# A nanobody at the helical face of DNA polymerase III subunit psi

A tryptophan, carried on a helix and accompanied by both nonpolar and charged side chains, marked the site studied on DNA polymerase III subunit psi. The binder was a nanobody that met this surface with its CDR loops and part of its framework. All structures and binding outcomes described here were computed, with no laboratory measurement behind them.

Target sequence: MQGEIAIAIPAHVRLVMVANDLPALTDPLVSDVLRALTVSPDQVLQLTPEKIAMLPQGSRCNSWRLGTDEPLSLEGAQVASPALTELRANPTARAALWQQICTYEHDFFPRND

Starting nanobody: EVQLVESGGRLVRTGGSLRLSCAASGFTSSTIFYGWFRQAPGKEREVVAAIFSITGFTTHASFVKGRFTISRDNAKNTVYLQMNSLKPEDTAVYYCAARALRNGNPNSAKNYWGQGTQVTVSS

The two are predicted to dock like this:
Amino acid sequence: MQGEIAIAIPAHVRLVMVANDLPALTDPLVSDVLRALTVSPDQVLQLTPEKIAMLPQGSRCNSWRLGTDEPLSLEGAQVASPALTELRANPTARAALWQQICTYEHDFFPRND
Amino acid sequence: EVQLVESGGRLVRTGGSLRLSCAASGFTSSTIFYGWFRQAPGKEREVVAAIFSITGFTTHASFVKGRFTISRDNAKNTVYLQMNSLKPEDTAVYYCAARALRNGNPNSAKNYWGQGTQVTVSS
Repeated sequence: MQGEIAIAIPAHVRLVMVANDLPALTDPLVSDVLRALTVSPDQVLQLTPEKIAMLPQGSRCNSWRLGTDEPLSLEGAQVASPALTELRANPTARAALWQQICTYEHDFFPRND
Repeated sequence: EVQLVESGGRLVRTGGSLRLSCAASGFTSSTIFYGWFRQAPGKEREVVAAIFSITGFTTHASFVKGRFTISRDNAKNTVYLQMNSLKPEDTAVYYCAARALRNGNPNSAKNYWGQGTQVTVSS
């Protein structure tokens, strides 16, 4: 996946993470967010903003952008926060991220009642 | 099954303090976070504060400005919101919330909401 020449989202990926400085998926705060989104680390595709722009039009995947202001051209649910370093230091930024996640009662992943 | 029961909401004067409690029951070990949201008439429900189950990180909205503190007692499975320096703008129904895996299903998370407790701050 690193340096992907054929820029397409693999079938196993359930979350596209976009950041200029891609965080370690083992970071405790990142892990909390992934758990909240019901995504395991092996289901995450990490892309820089330059790489995300190379995805085919109409690509669909839920996404989390960190430290970038522009909405992604991906279809699917999108949540946004500052970069991880700011998110870790700023309770208000974390609250804003949780507000977004909570709007997805069931939608970030299929709910089966 | 899963229940979140709030208590502690009441009428208080501007500048007063109030502690809300949320007793959580029926959750497995799959909770991700607990939190408090509020909704004033004609407004959307907004986050007040939250606490992550594993890391203990806390969050709070910008309007809190250090006046409210979220905490929890894991032994009692209870989450608290200490509210100080209350203002009329804090008047709202306060909801306890949790996000957790449904019935132990690792691929399905759900928001759970309490009934709400009314906080009214008079001038």

Residues were numbered sequentially along each chain, without an antibody numbering scheme. Each trial altered the working design, meaning the best nanobody so far, and was compared with it.

## Aromatic contacts and the CDR3 edge

Trial 1 combined F to V at position 33 in CDR1 with F to W at position 57 in CDR2. The phenylalanines had rested against target C102 and L29, respectively. Predicted affinity was essentially unchanged, and neither change was kept. Binder V33 and R99 now touched target W98, which binder F52 and T59 lost, while the new tryptophan reached target L29, R88 and R94. These gains and losses may have cancelled.

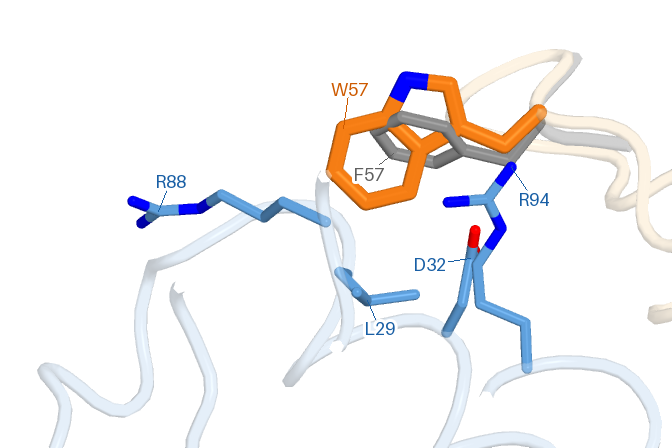
F to W at position 57 near target L29, R88 and R94, with the old side chain gray, the new one orange and target residues blue. Throughout, dashed lines are the polar contacts of just the one model drawn; the discussion ignores those that don't recur across predictions.

Trial 2 paired T to I at position 58 with N to L at position 111. Binder T58 had hydrogen-bonded through its backbone to target R94, while N111, in CDR3, had bonded to the backbone of target C102 and lain against E105. Predicted binding was far weaker. No reliable pose emerged, although leucine's inability to form a side-chain hydrogen bond offered a possible cause.

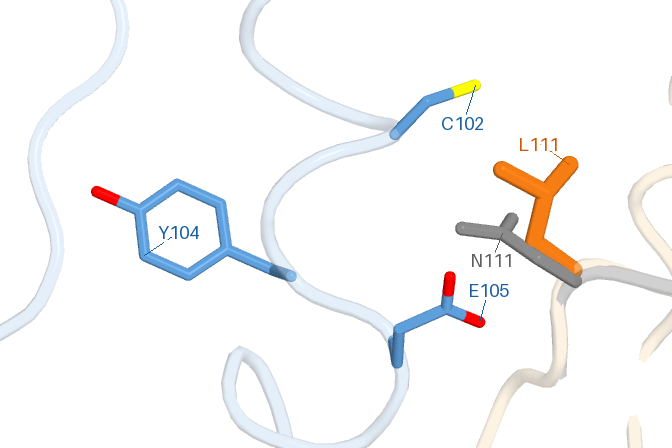
N to L at position 111, laid onto the earlier design's pose beside target C102, Y104 and E105.

Trial 3 made the change of N to L at position 111 alone, replacing the amide next to target C102 and E105. The variant scored far below the working design and could not be placed with confidence. This change was therefore sufficient for a large loss, plausibly because it left a polar backbone group on the target without its partner.

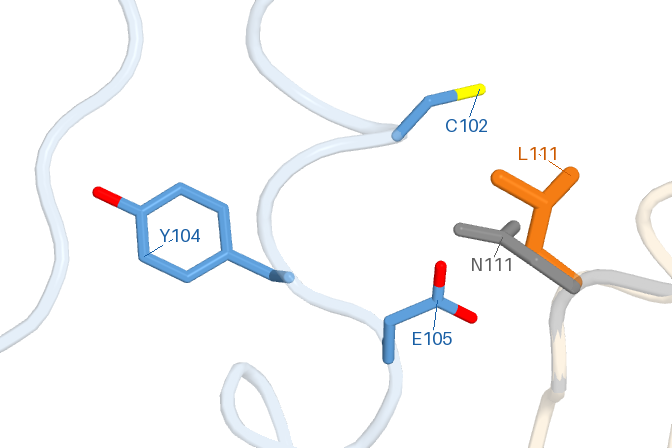
N to L at position 111 alone, overlaid on the earlier pose with target C102, Y104 and E105.

Trial 4 introduced P to S at position 106 and S to N at position 108, both in CDR3. The proline had no persistent contact, and the serine only grazed target T38. The pair came out behind in the prediction. Its pose was uncertain, and the sparse original contacts did not explain the loss.

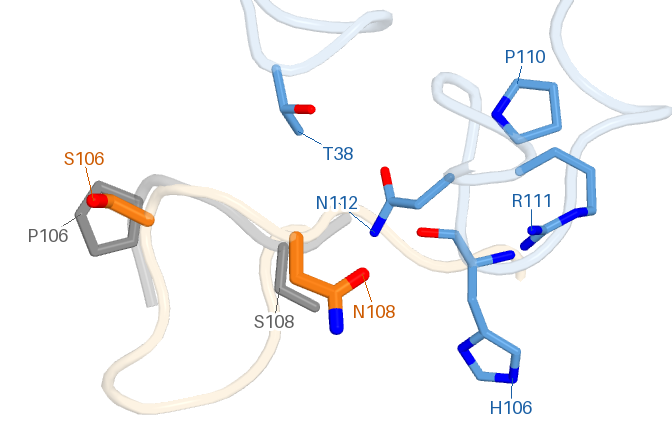
P to S at position 106 and S to N at position 108, with target T38, H106 and P110.

Trial 5 brought together R to L at position 99 and R to Y at position 102. Binder R99 had hydrogen-bonded to the backbone of target A36 and Y104 and pressed against A36 and I101, whereas binder R102 merely brushed target H106. Predicted affinity was lower, and no dependable pose was obtained. Losing the bonds of R99 was a likely cause, but the tyrosine could also have contributed.

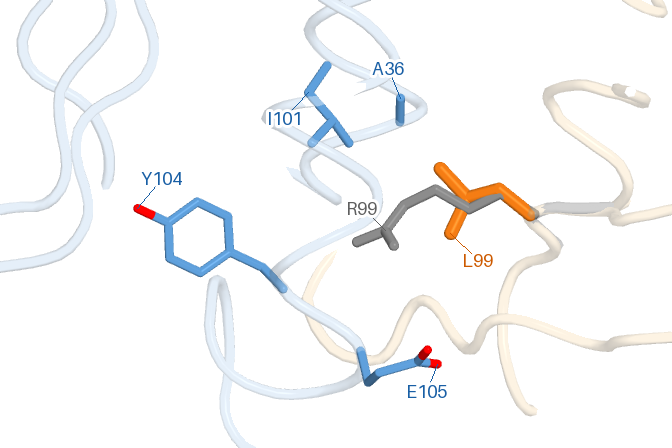
R to L at position 99, laid onto the earlier pose among target A36, I101 and Y104.

In trial 6, P to Q at position 106 replaced the CDR3 proline that lacked a steady partner. The variant scored level with the working design and was not retained. Glutamine made no lasting contact either, suggesting that this loop did not depend on proline's rigidity.

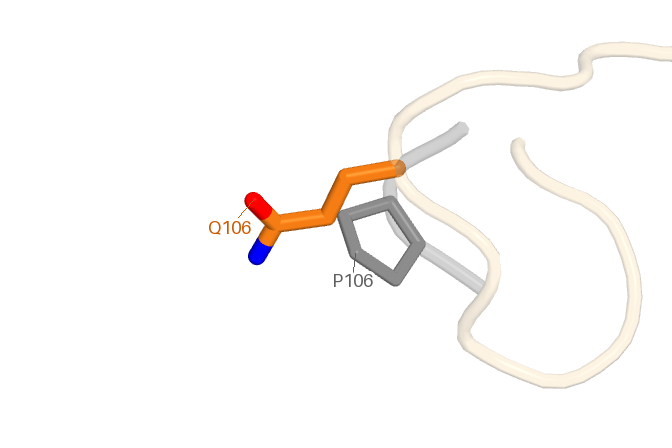
P to Q at position 106, with no target residue close enough to be drawn.

Trial 7 tested R to F at position 99, exchanging the arginine that met target A36, I101 and Y104 for an aromatic ring. Predicted binding was weaker, and the model settled on no clear arrangement. Nonpolar bulk apparently could not replace a long side chain able to donate hydrogen bonds to backbone carbonyls.

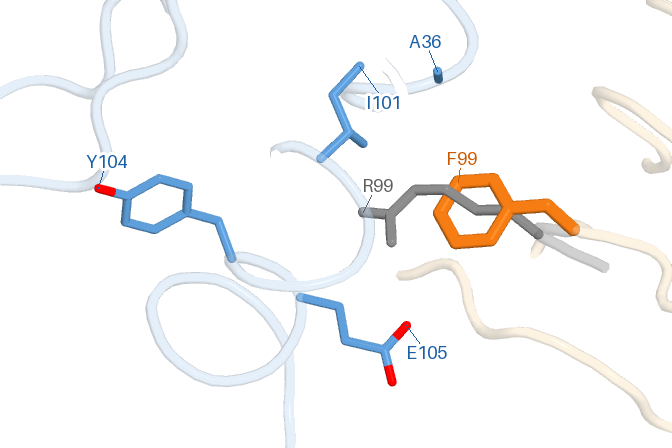
R to F at position 99 beside target A36, I101 and Y104.

## CDR2 across the helices

Trial 8 changed F to S at position 57, removing the ring that lay on target L29. Predicted affinity stayed about the same, and the change was not kept. Serine only skimmed target R94, and binder R99 lost its packing against target A36. The ring seemed to contribute little on balance.

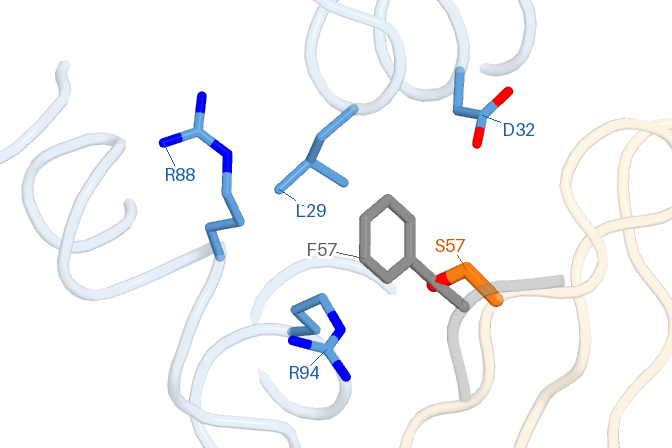
F to S at position 57 near target L29, R88 and R94.

Trial 9 substituted F to K at position 52, where the ring had rested against target D32 and W98. The variant came out far behind in the prediction, with no trustworthy pose. Although lysine might have paired with the aspartate, the cost of losing aromatic packing and partly burying a charge probably outweighed any attraction.

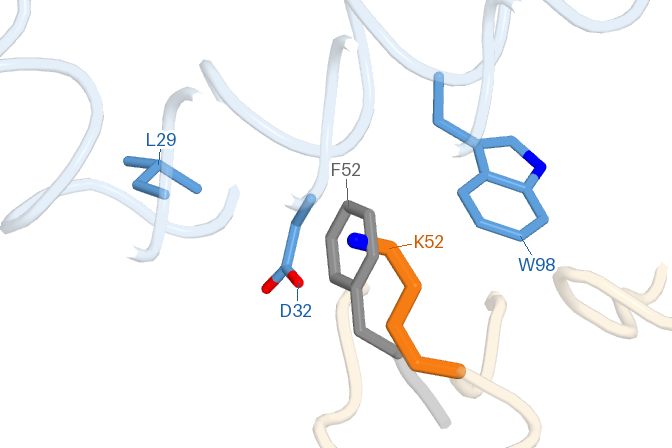
F to K at position 52 with target L29, D32 and W98.

Trial 10 returned to CDR3 with N to I at position 111, the residue bonded to the backbone of target C102. It scored below the working design, and its placement was unresolved. The loss was smaller than with leucine, but both results pointed to a need for a polar side chain here.

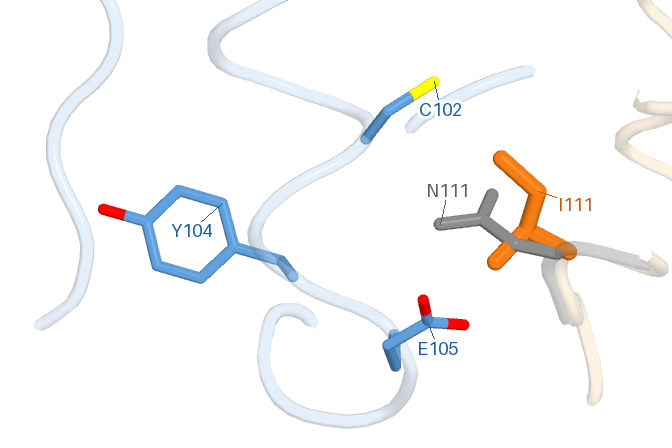
N to I at position 111, superimposed on the earlier pose near target C102, Y104 and E105.

Trial 11 made the change T to Y at position 59, where threonine had fitted against target R94, A95 and W98. Predicted affinity was much lower. No new contacts could be assigned reliably, but tyrosine was probably too large for a position so close to the helix.

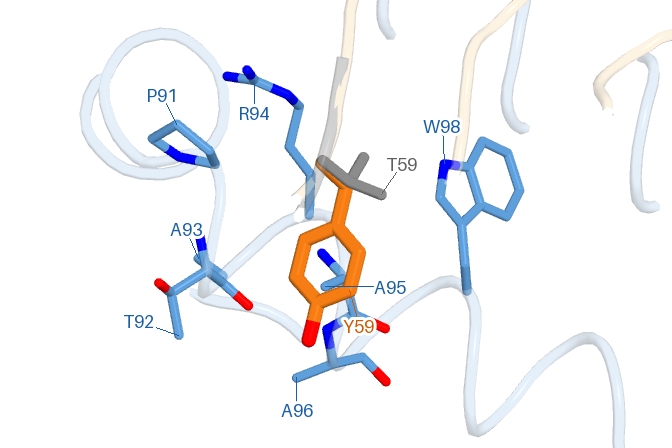
T to Y at position 59, laid onto the earlier pose against target R94, A95 and W98.

## The surroundings of target W98 and D32

Trial 12, still built on the starting sequence, changed F to A at position 33, removing the ring that touched target C102. Predicted binding was far stronger, and this variant became the working design. Binder A33, A50 and R99 all gained contact with target W98, while binder T59 lost it. The small methyl group probably let the tryptophan settle against the nanobody. Valine had also reached it in trial 1 without a gain, perhaps because valine was still too bulky or because the accompanying change offset a benefit.

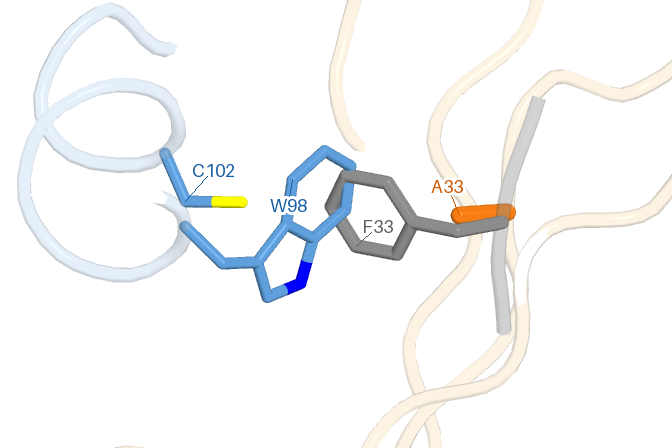
F to A at position 33 beside target W98 and C102.

Trial 13 examined F to Y at position 52, adding a hydroxyl to the ring against target D32 and W98. The two designs came out about even in the prediction, so phenylalanine stayed. Tyrosine preserved these contacts, and binder R102 gained a hydrogen bond to target H106. Together with the lysine result, this suggested that the aromatic ring was the useful feature.

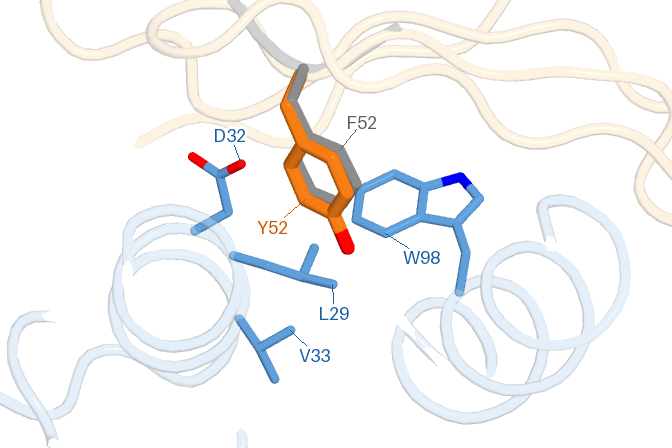
F to Y at position 52 among target L29, D32, V33 and W98.

Trial 14 changed T to S at position 55, whose threonine had touched target P28 and D32 and hydrogen-bonded to the latter. Predicted affinity was higher, and serine was carried forward. It kept the bond, added another to target D32 through its own backbone, and lay against P28 and L29. Binder F52 also reached target L29 and R94, and binder F37 met target W98 as binder A50 lost that contact. Removing the methyl branch may have allowed CDR2 to sit closer.

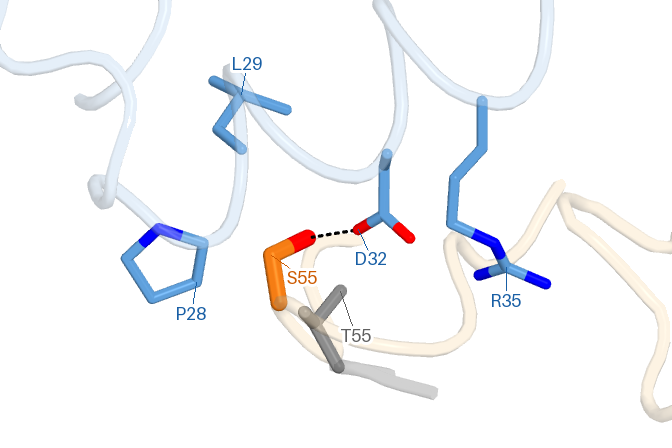
T to S at position 55 near target P28, L29, D32 and R35.

Trial 15 repeated T to Y at position 59 in the updated working design, where threonine contacted target R94 and A95. The variant scored far below it and again lacked a credible pose. Since the threonine no longer touched target W98, crowding against the helix fitted both results better than loss of that contact did.

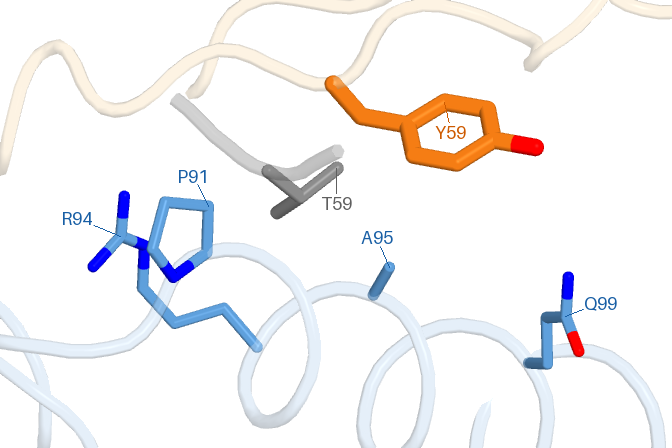
T to Y at position 59 with target P91, R94, A95 and Q99.

Trial 16 combined Y to I at position 34 with F to L at position 57. The tyrosine had no sustained contact, while the phenylalanine by then touched target L29, R88 and R94. The pair came out ahead in the prediction, and both changes entered the working design. Leucine retained target L29 and R94 but gave up R88, and isoleucine found no regular partner. The contacts did not account for the gain, and neither change could be credited alone.

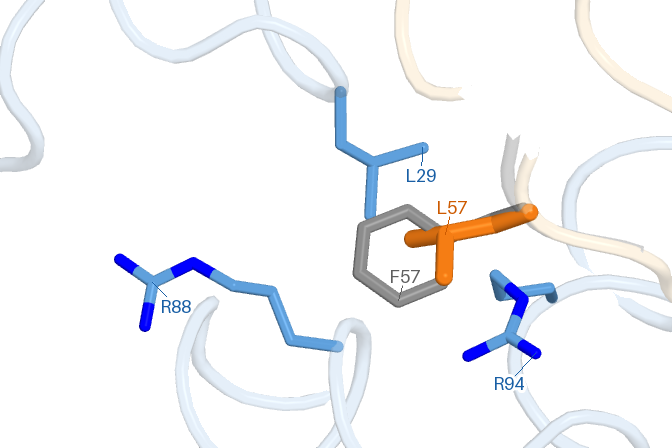
F to L at position 57 beside target L29, R88 and R94.

Trial 17 joined A to G at position 33 with S to P at position 55. The alanine had rested on target W98, and the serine had bonded to target D32 while touching P28 and L29. Predicted binding was much weaker. Glycine hardly reached the tryptophan, proline held no stable contact, and binder F52 lost target D32 and R94. Binder A50 regained target W98, and binder I54 exchanged target S31 for L29. Either change could have been responsible, since glycine lacks a methyl for packing and proline has neither a hydroxyl nor a backbone NH.

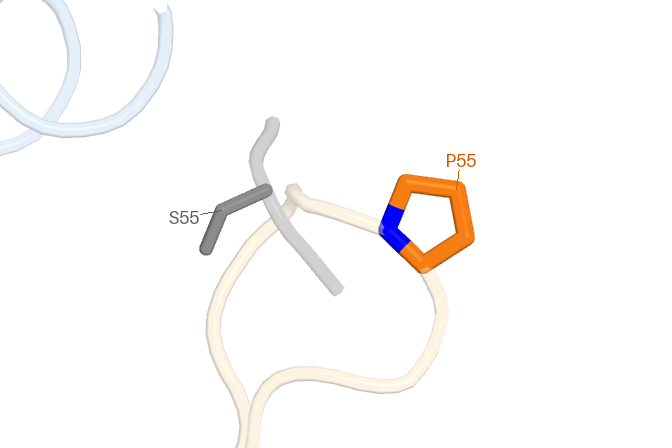
S to P at position 55, with the old binder laid onto the new pose and no target residue near enough to be drawn.

## CDR3 and the target's C-terminal loop

Trial 18 changed R to A at position 99. In the working design, this arginine bonded to the backbone of target A36, Y104 and D107 and lay along A36, W98 and I101. Predicted affinity was far lower. Alanine touched only target F108, binder S108 and A109 lost their bonds to target D107, and binder R45 lost its bond to target Q99. New contacts, including those of binder P106 with target V39 and S40, did not compensate. The arginine appeared both to grip the target and to position the rest of CDR3.

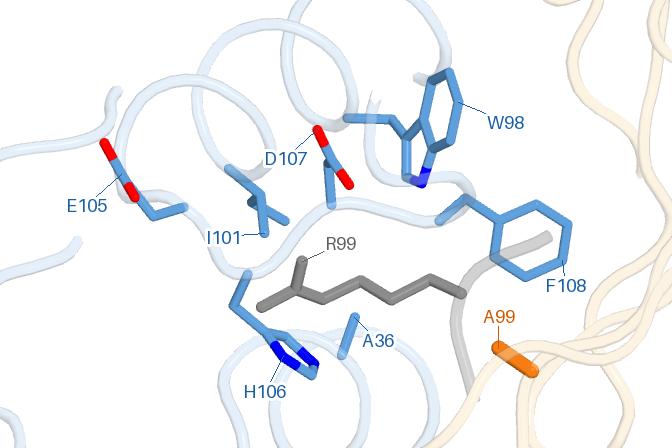
R to A at position 99 among target A36, W98, I101, D107 and F108.

## The interface as a whole

The best design was that of trial 16, which scored far above the start. It carried F to A at position 33, Y to I at position 34, T to S at position 55 and F to L at position 57, and its interface was predicted with confidence.

Final nanobody: EVQLVESGGRLVRTGGSLRLSCAASGFTSSTIAIGWFRQAPGKEREVVAAIFSISGLTTHASFVKGRFTISRDNAKNTVYLQMNSLKPEDTAVYYCAARALRNGNPNSAKNYWGQGTQVTVSS

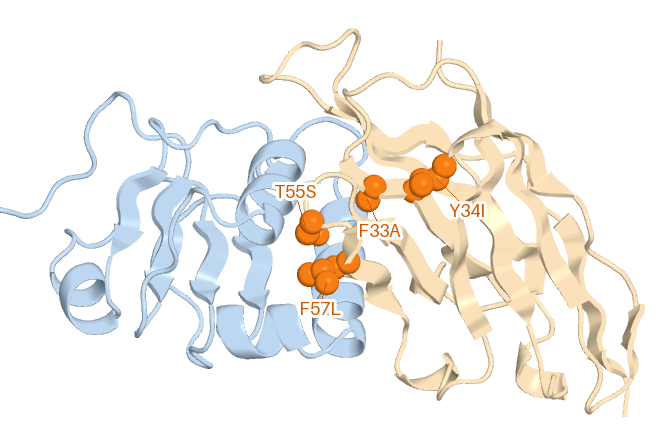
The whole final complex, with the target pale blue, the binder pale orange and the side chains that differ from the start as orange spheres.

The predictions favored a binder that left room for target W98 while still packing around it, with alanine at position 33 and an aromatic ring at position 52. They also favored hydrogen-bonding side chains on either side: serine at position 55 for target D32, arginine at position 99 for the backbone of target A36, Y104 and D107, and asparagine at position 111 for target C102 and E105. A compact threonine at position 59 suited the helix at target R94 and A95. In the final model, the CDR1 backbone also bonded to target R35, and the framework met the helix running from target P91 to C102.

Binder positions 57 and 106 tolerated quite different side chains. The changes to avoid, according to the predictions, were nonpolar replacements at binder positions 99 and 111, large rings at 33 and 59, lysine at 52, and glycine at 33 combined with proline at 55.